# Fitting a nanobody to a DUF3887 protein

The surface this nanobody covers spans helices, strands and loops of a DUF3887 domain-containing protein from the Bacteroidota/Chlorobiota group. Nothing here is measured: structures and binding outcomes alike are computed predictions.

Target: MKKLNLILGLIIFSAFFANTKAQTTKEALTQVLEFSKAKKFAEAAPLIAYDGTDETKKFKAAFNAKDENDLNSVKRICKKIKALVDISDSYEIGAQTEIEKDGIKWFVTEVGFKSGNQSLKTVFSFVKINDKFLLGDVD

Starting nanobody: QVQLVESGGGLVQSGDSLRLSCTASGRTSRIRASGWYRQAPGKRRELVADIKILGIENYADSVKGRFTISRDNTKDTVYLQMNSLKPEDTAVYYCNAGFGLASPDYWGKGTQVTVSS

Structure prediction before any mutation:
Amino acid sequence: MKKLNLILGLIIFSAFFANTKAQTTKEALTQVLEFSKAKKFAEAAPLIAYDGTDETKKFKAAFNAKDENDLNSVKRICKKIKALVDISDSYEIGAQTEIEKDGIKWFVTEVGFKSGNQSLKTVFSFVKINDKFLLGDVD
Amino acid sequence: QVQLVESGGGLVQSGDSLRLSCTASGRTSRIRASGWYRQAPGKRRELVADIKILGIENYADSVKGRFTISRDNTKDTVYLQMNSLKPEDTAVYYCNAGFGLASPDYWGKGTQVTVSS
């Protein structure tokens, strides 16, 4: 009993520290969906990988909510995502897979957006930057 | 300002091949996602093929095994290799491309493909 409780305590402690330093793709996806639904664009910006005209930042940093051009880009992205949520009754987040393409490691998750008997499958693709998963594509 | 320019269309005979090209100008970012659409007279514009940022290719059933889409981001160009052309492939072919997740989609003005028997 005491040994099992100690082991469980150590596992919980280790998992807690891991979670505070490295989010999962499921966590990142859930936050992006919720911030998009709520029109919280400034809060969404740090969860989305920069993919604008500055090639030095492309897939190397998040969008900066304090930059007006970046915030406008995030707004466009979030509105696309919000449209998927709004037309659906529910959604299911699928398993994560990994794909390497053009020197970038992608963390790919399929979401099934359901409305009645119909389902729309949408692929959310993340890049890992500084131990954070940032959204890089929505298909 | 971004422009998409299609080329490679023309009049060919059934069974011939053509290669369509779509080149972006006024752009410094790589093509994220792109596709080819076609519209025959009196018909709706339909998807022929697209290629996603991850390289996943999708094809209309009517062109599977005959057409191949590809992308060369070093040239800002998307290609459609059309083999074993049929008269039913006769249409105006349009390029569509996006350059970032936030970017609007852009359309070319189209290139005519005519396949005679």

Numbering is sequential along each chain. Each candidate modifies the running best, initially the starting nanobody, and all replacements are in the binder.

## 1. L54Q, L101Y and P104W

Binder L54 rests on target W106 and V108, L101 lies against target I77, L135, D137 and V138, and P104 has no stable partner. Do L54Q, L101Y and P104W weaken or strengthen the association?

They are predicted to weaken it. No reliable pose emerges, and no single replacement can be blamed.

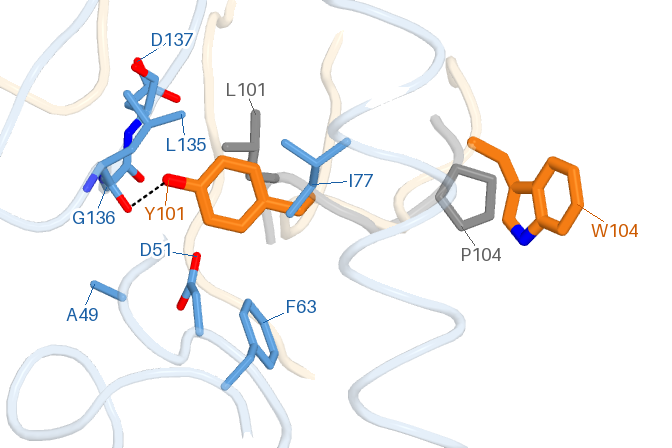
L101Y and P104W near target D51, I77 and D137, with old side chains gray, new ones orange and target residues blue. In every panel, a dashed line is a polar contact in that particular model; a bond that most other predictions lack is treated as absent in the text.

## 2. R30S, I53P and L54F

Binder R30 grazes target K58, D102 and I104. I53 and L54 both touch target W106. Are R30S, I53P and L54F likely to harm binding?

Yes, likely harmful. The binder's placement becomes uncertain, leaving the cause unresolved.

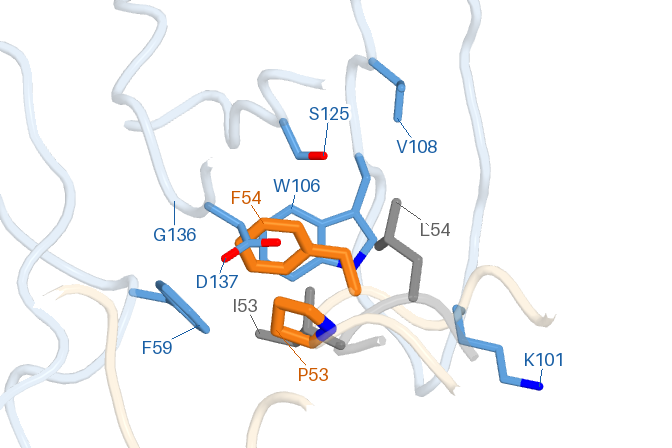
L54F and I53P near target W106, V108 and D137.

## 3. T28I, L54F and G55D

Binder T28 brushes target T53 and E55, L54 contacts target W106 and V108, and G55 skims target K101. What do T28I, L54F and G55D do to binding?

They enhance predicted binding, and all carry forward. F54 additionally reaches target I99, K101 and S125, while I28 remains peripheral. D55 forms a salt bridge with target K101, though binder R71 now sits near that like charge. Broader packing and charge pairing plausibly help, but their shares are unknown.

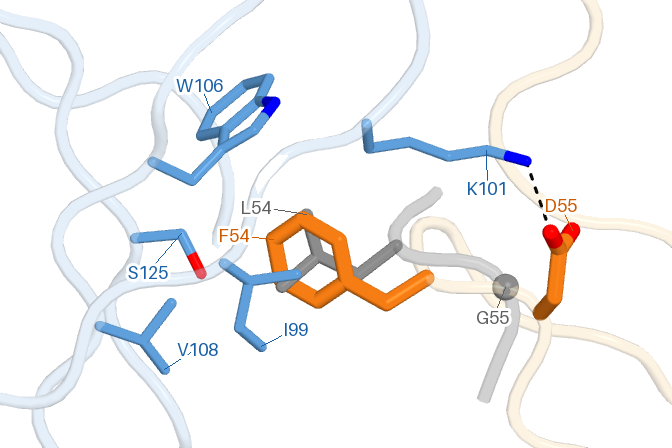
L54F and G55D beside target I99, K101 and W106.

## 4. G100M

Binder G100, in CDR3, hardly reaches target D51. True or false: G100M costs some binding?

False; a gain is predicted, and M100 stays. It settles against target G52 and T53, while binder S29 gains a hydrogen bond to target K58. Methionine probably covers loop surface that glycine leaves bare.

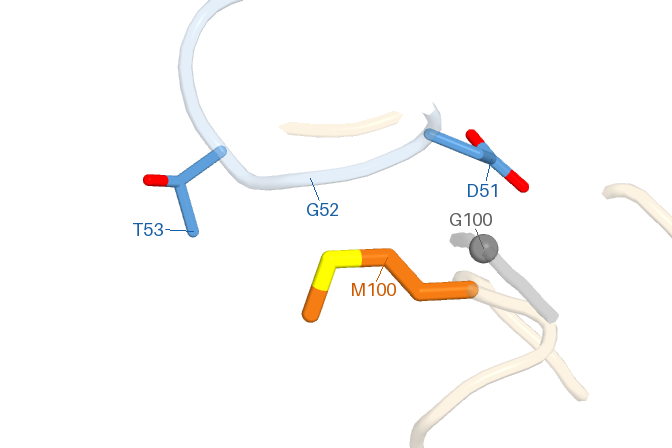
G100M beside target D51, G52 and T53.

## 5. L101F

Binder L101 nestles against target I77, D137 and V138, its backbone hydrogen-bonded to target K80. Should we worry about L101F?

Yes, binding is predicted to worsen. F101 adds target D51, L135 and G136, but the backbone bonds from binder positions 101 and 103 to K80 disappear. The larger ring may displace the loop.

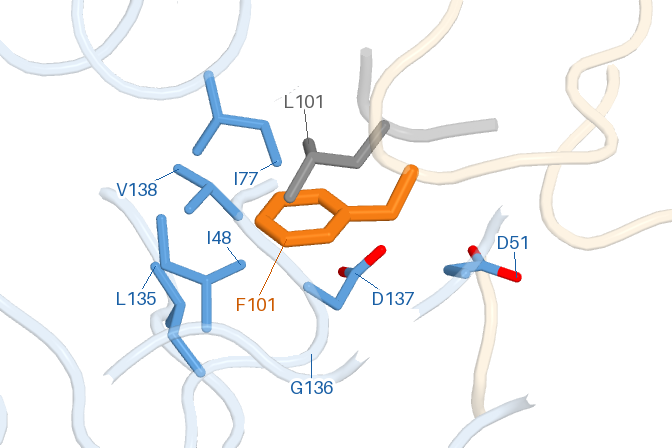
L101F among target D51, I77, L135 and V138.

## 6. L101G

L101G removes the side chain lying against target I77, D137 and V138. Does it weaken or strengthen the association?

It weakens it in the model. The pose shifts: G101 makes a backbone hydrogen bond to target R76, and binder M100 leaves target G52 for I77, L135 and G136. Methionine seems to fill the vacancy at the expense of contacts elsewhere.

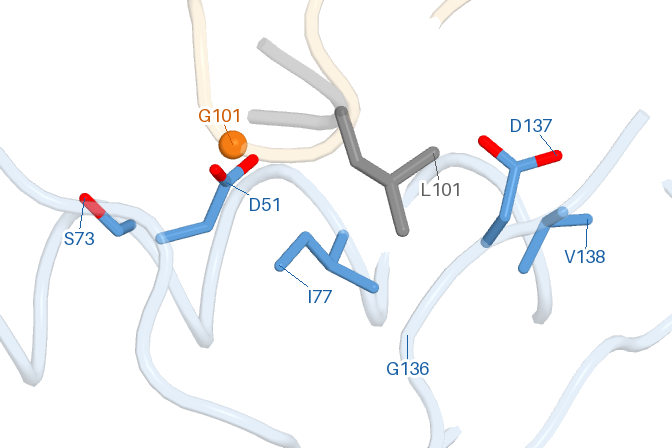
L101G near target I77, D137 and V138.

## 7. A102T

Binder A102 sits against the target helix at S73 and I77. Is A102T likely to be harmful?

Yes, a large loss is predicted, with no dependable pose. There may be too little room for threonine's branched side chain.

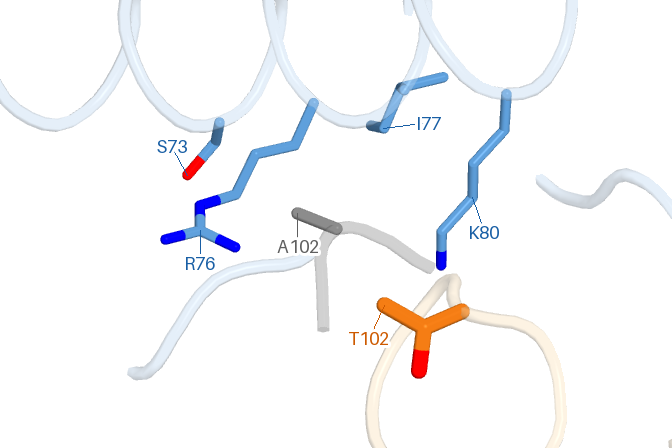
A102T laid onto the earlier design's pose, beside target S73, R76, I77 and K80.

## 8. F54W

Binder F54, in CDR2, covers target I99, K101, W106, V108 and S125. What is the consequence of F54W?

Reduced predicted binding. W54 reaches target V123 and hydrogen-bonds to S125, but cedes its packing on K101 to binder D55. Binder S29 also loses its bond to target K58. The bulkier ring may disturb the wider fit.

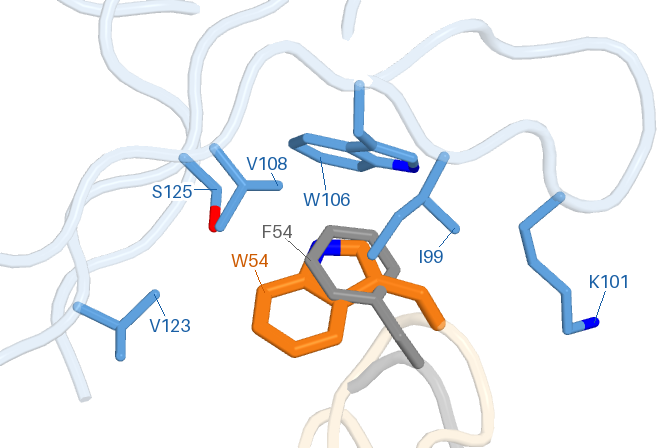
F54W among target W106, V108, V123 and S125.

## 9. R32Y, I53D and F54Y

Binder R32 forms a salt bridge with target D137, I53 touches target W106 and D137, and F54 covers the patch around W106. True or false: R32Y, I53D and F54Y cost binding?

True, predicted binding falls sharply, and no convincing pose remains. Removing a positive charge and adding a negative one near target D137 could be responsible, though neither is tested alone here.

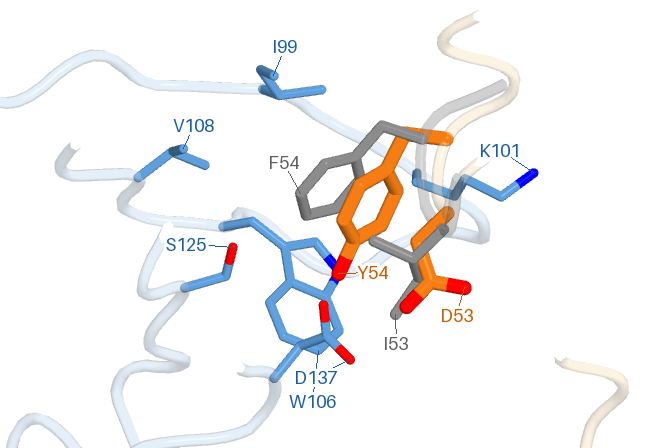
F54Y and I53D laid onto the earlier design's pose, near target W106 and D137.

## 10. L101Q

L101Q puts a polar amide where leucine meets target I77, D137 and V138. Is that cause for concern?

Yes, weaker binding is expected. Q101 hydrogen-bonds to the backbone of target G136 and V138, and its own backbone bonds to target D51. Both it and binder S103 lose their bonds to target K80. The new polar contacts apparently cannot replace leucine's fit.

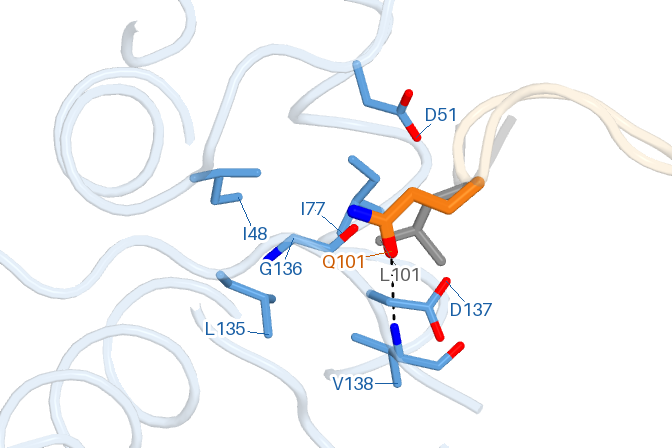
L101Q among target D51, I77, G136 and V138.

## 11. R32N

Binder R32, in CDR1, pairs with target D137. Does R32N weaken or strengthen the association?

It is predicted to weaken it greatly. Short, neutral asparagine only grazes target D51 and D137, suggesting that arginine's reach and charge matter here.

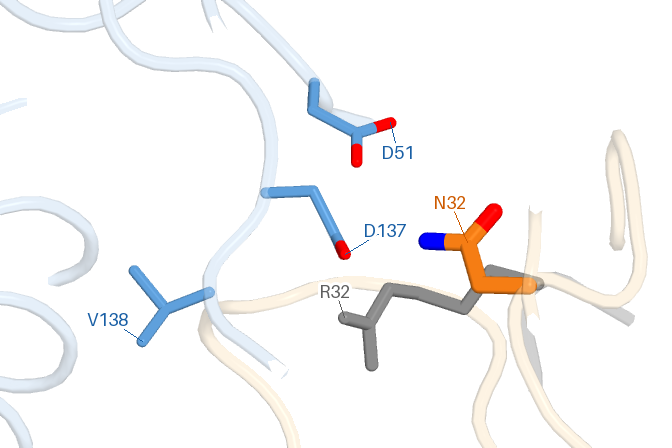
R32N near target D51, D137 and V138.

## 12. P104G

Binder P104 makes only glancing contact with target K80. Is P104G likely to harm binding?

Yes, likely harmful. G104 has no consistent partner. So small a contact change explains little; proline's rigidity may help shape CDR3.

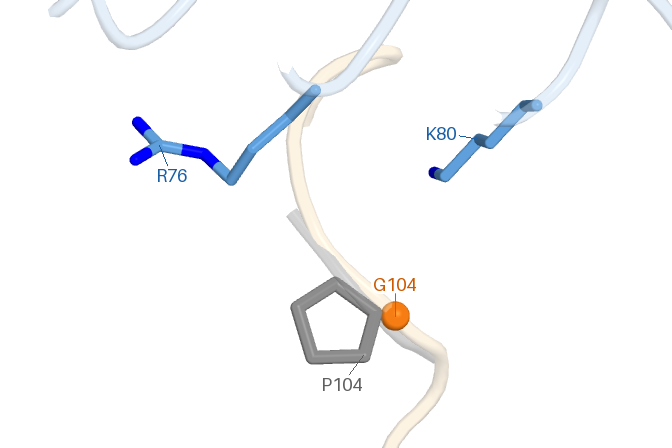
P104G near target R76 and K80.

## 13. I31W

Binder I31 has no lasting contact with the target. How does I31W affect binding?

Predicted binding is enhanced, and W31 joins the running best. It makes no lasting contact either, but neighboring binder R30 gains salt bridges to target D51 and D137 and leans on target F59. Tryptophan may act indirectly, by positioning CDR1.

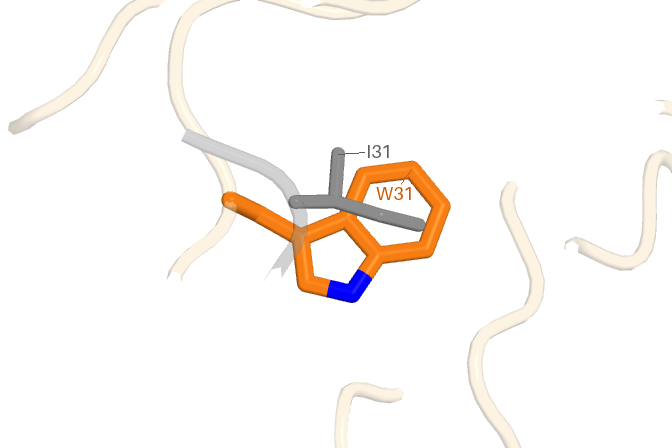
I31W, with no target residue close enough to be drawn.

## 14. S29V

Binder S29 hydrogen-bonds to target E55 and K58. True or false: S29V costs some binding?

True, a loss is predicted. V29 merely rests on E55, and binder R30 loses its bridge to target D137. Serine's hydroxyl probably helps anchor the loop.

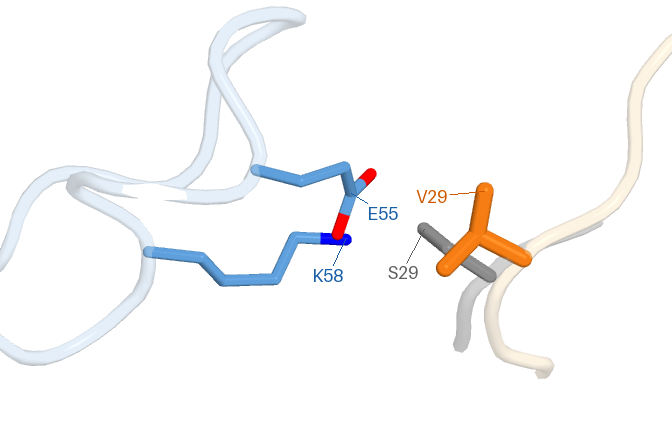
S29V beside target E55 and K58.

## 15. S29R, R30Y and L101M

Binder S29 bonds to target E55 and K58, R30 pairs with target D51 and D137, and L101 lies against target I77. Should S29R, R30Y and L101M worry us?

Yes, predicted binding is far worse. R29 scarcely touches E55, Y30 lies on target K58, F59 and W106, and M101 keeps I77 but loses target V138. The vanished CDR1 hydrogen bonds and salt bridges are plausible causes, though the effects cannot be separated.

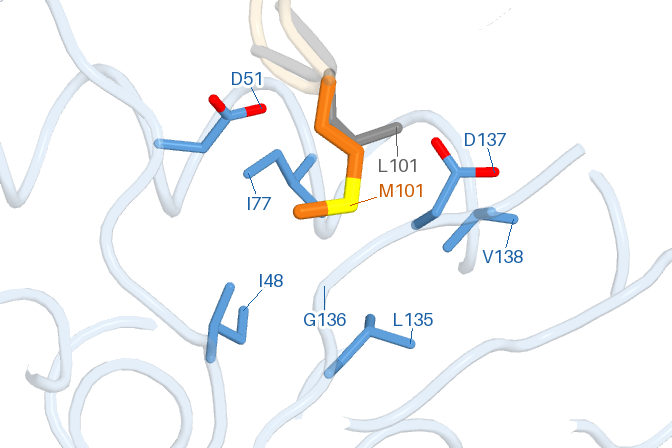
L101M among target D51, I77, L135 and D137.

## 16. R30S

Binder R30 bridges target D51 and D137 and touches target F59. Does R30S weaken or strengthen the association?

The prediction is that it weakens it. S30 offers a hydrogen bond to target K58, apparently a poor exchange for charge pairing.

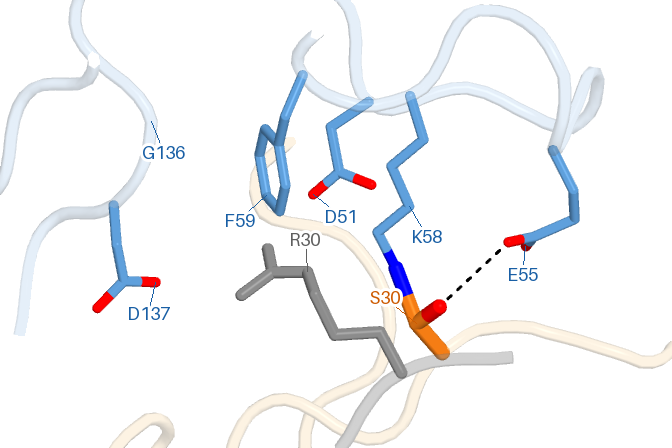
R30S near target D51, K58, F59 and D137.

## 17. L101R

Binder L101 contacts target I77, D137 and V138 and bonds through its backbone to target K80. Is L101R likely to be harmful?

Yes, predicted binding drops steeply, and the model finds no trustworthy pose. Despite nearby aspartates, a long, charged side chain probably suits this largely hydrophobic spot poorly.

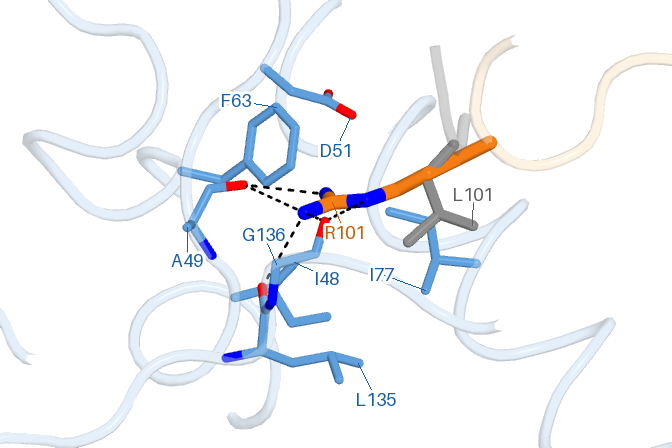
L101R near target D51, F63, I77 and L135.

## What this target wants

The best design is candidate 13, carrying T28I, I31W, L54F, G55D and G100M. Its predicted binding is far better than the start's, with moderate confidence in the interface.

Final nanobody: QVQLVESGGGLVQSGDSLRLSCTASGRISRWRASGWYRQAPGKRRELVADIKIFDIENYADSVKGRFTISRDNTKDTVYLQMNSLKPEDTAVYYCNAGFMLASPDYWGKGTQVTVSS

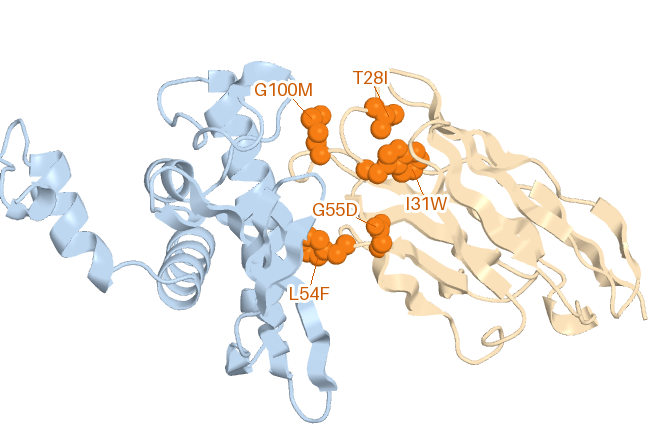
The final complex, target pale blue and binder pale orange, with side chains that differ from the start as orange spheres.

In CDR1, the predictions favor arginines at 30 and 32 facing target D137, with R30 also reaching target D51. Serine at 29 supplies hydrogen bonds, and tryptophan at 31 seems to help indirectly.

In CDR2, they favor hydrophobic I53 and F54 against target W106, flanked by charge pairs: binder K52 with target D139, and binder D55 with target K101. K52 is never varied, and D55 is never tested alone.

In CDR3, they favor methionine at 100 on the target loop, leucine at 101 and small alanine at 102 against target I77, and proline at 104. Backbone bonds to target R76 and K80 accompany this fit.

They disfavor losing either CDR1 arginine, enlarging F54 or A102, and making position 101 aromatic, polar, charged or empty. Extra contacts tend not to pay when they displace existing ones.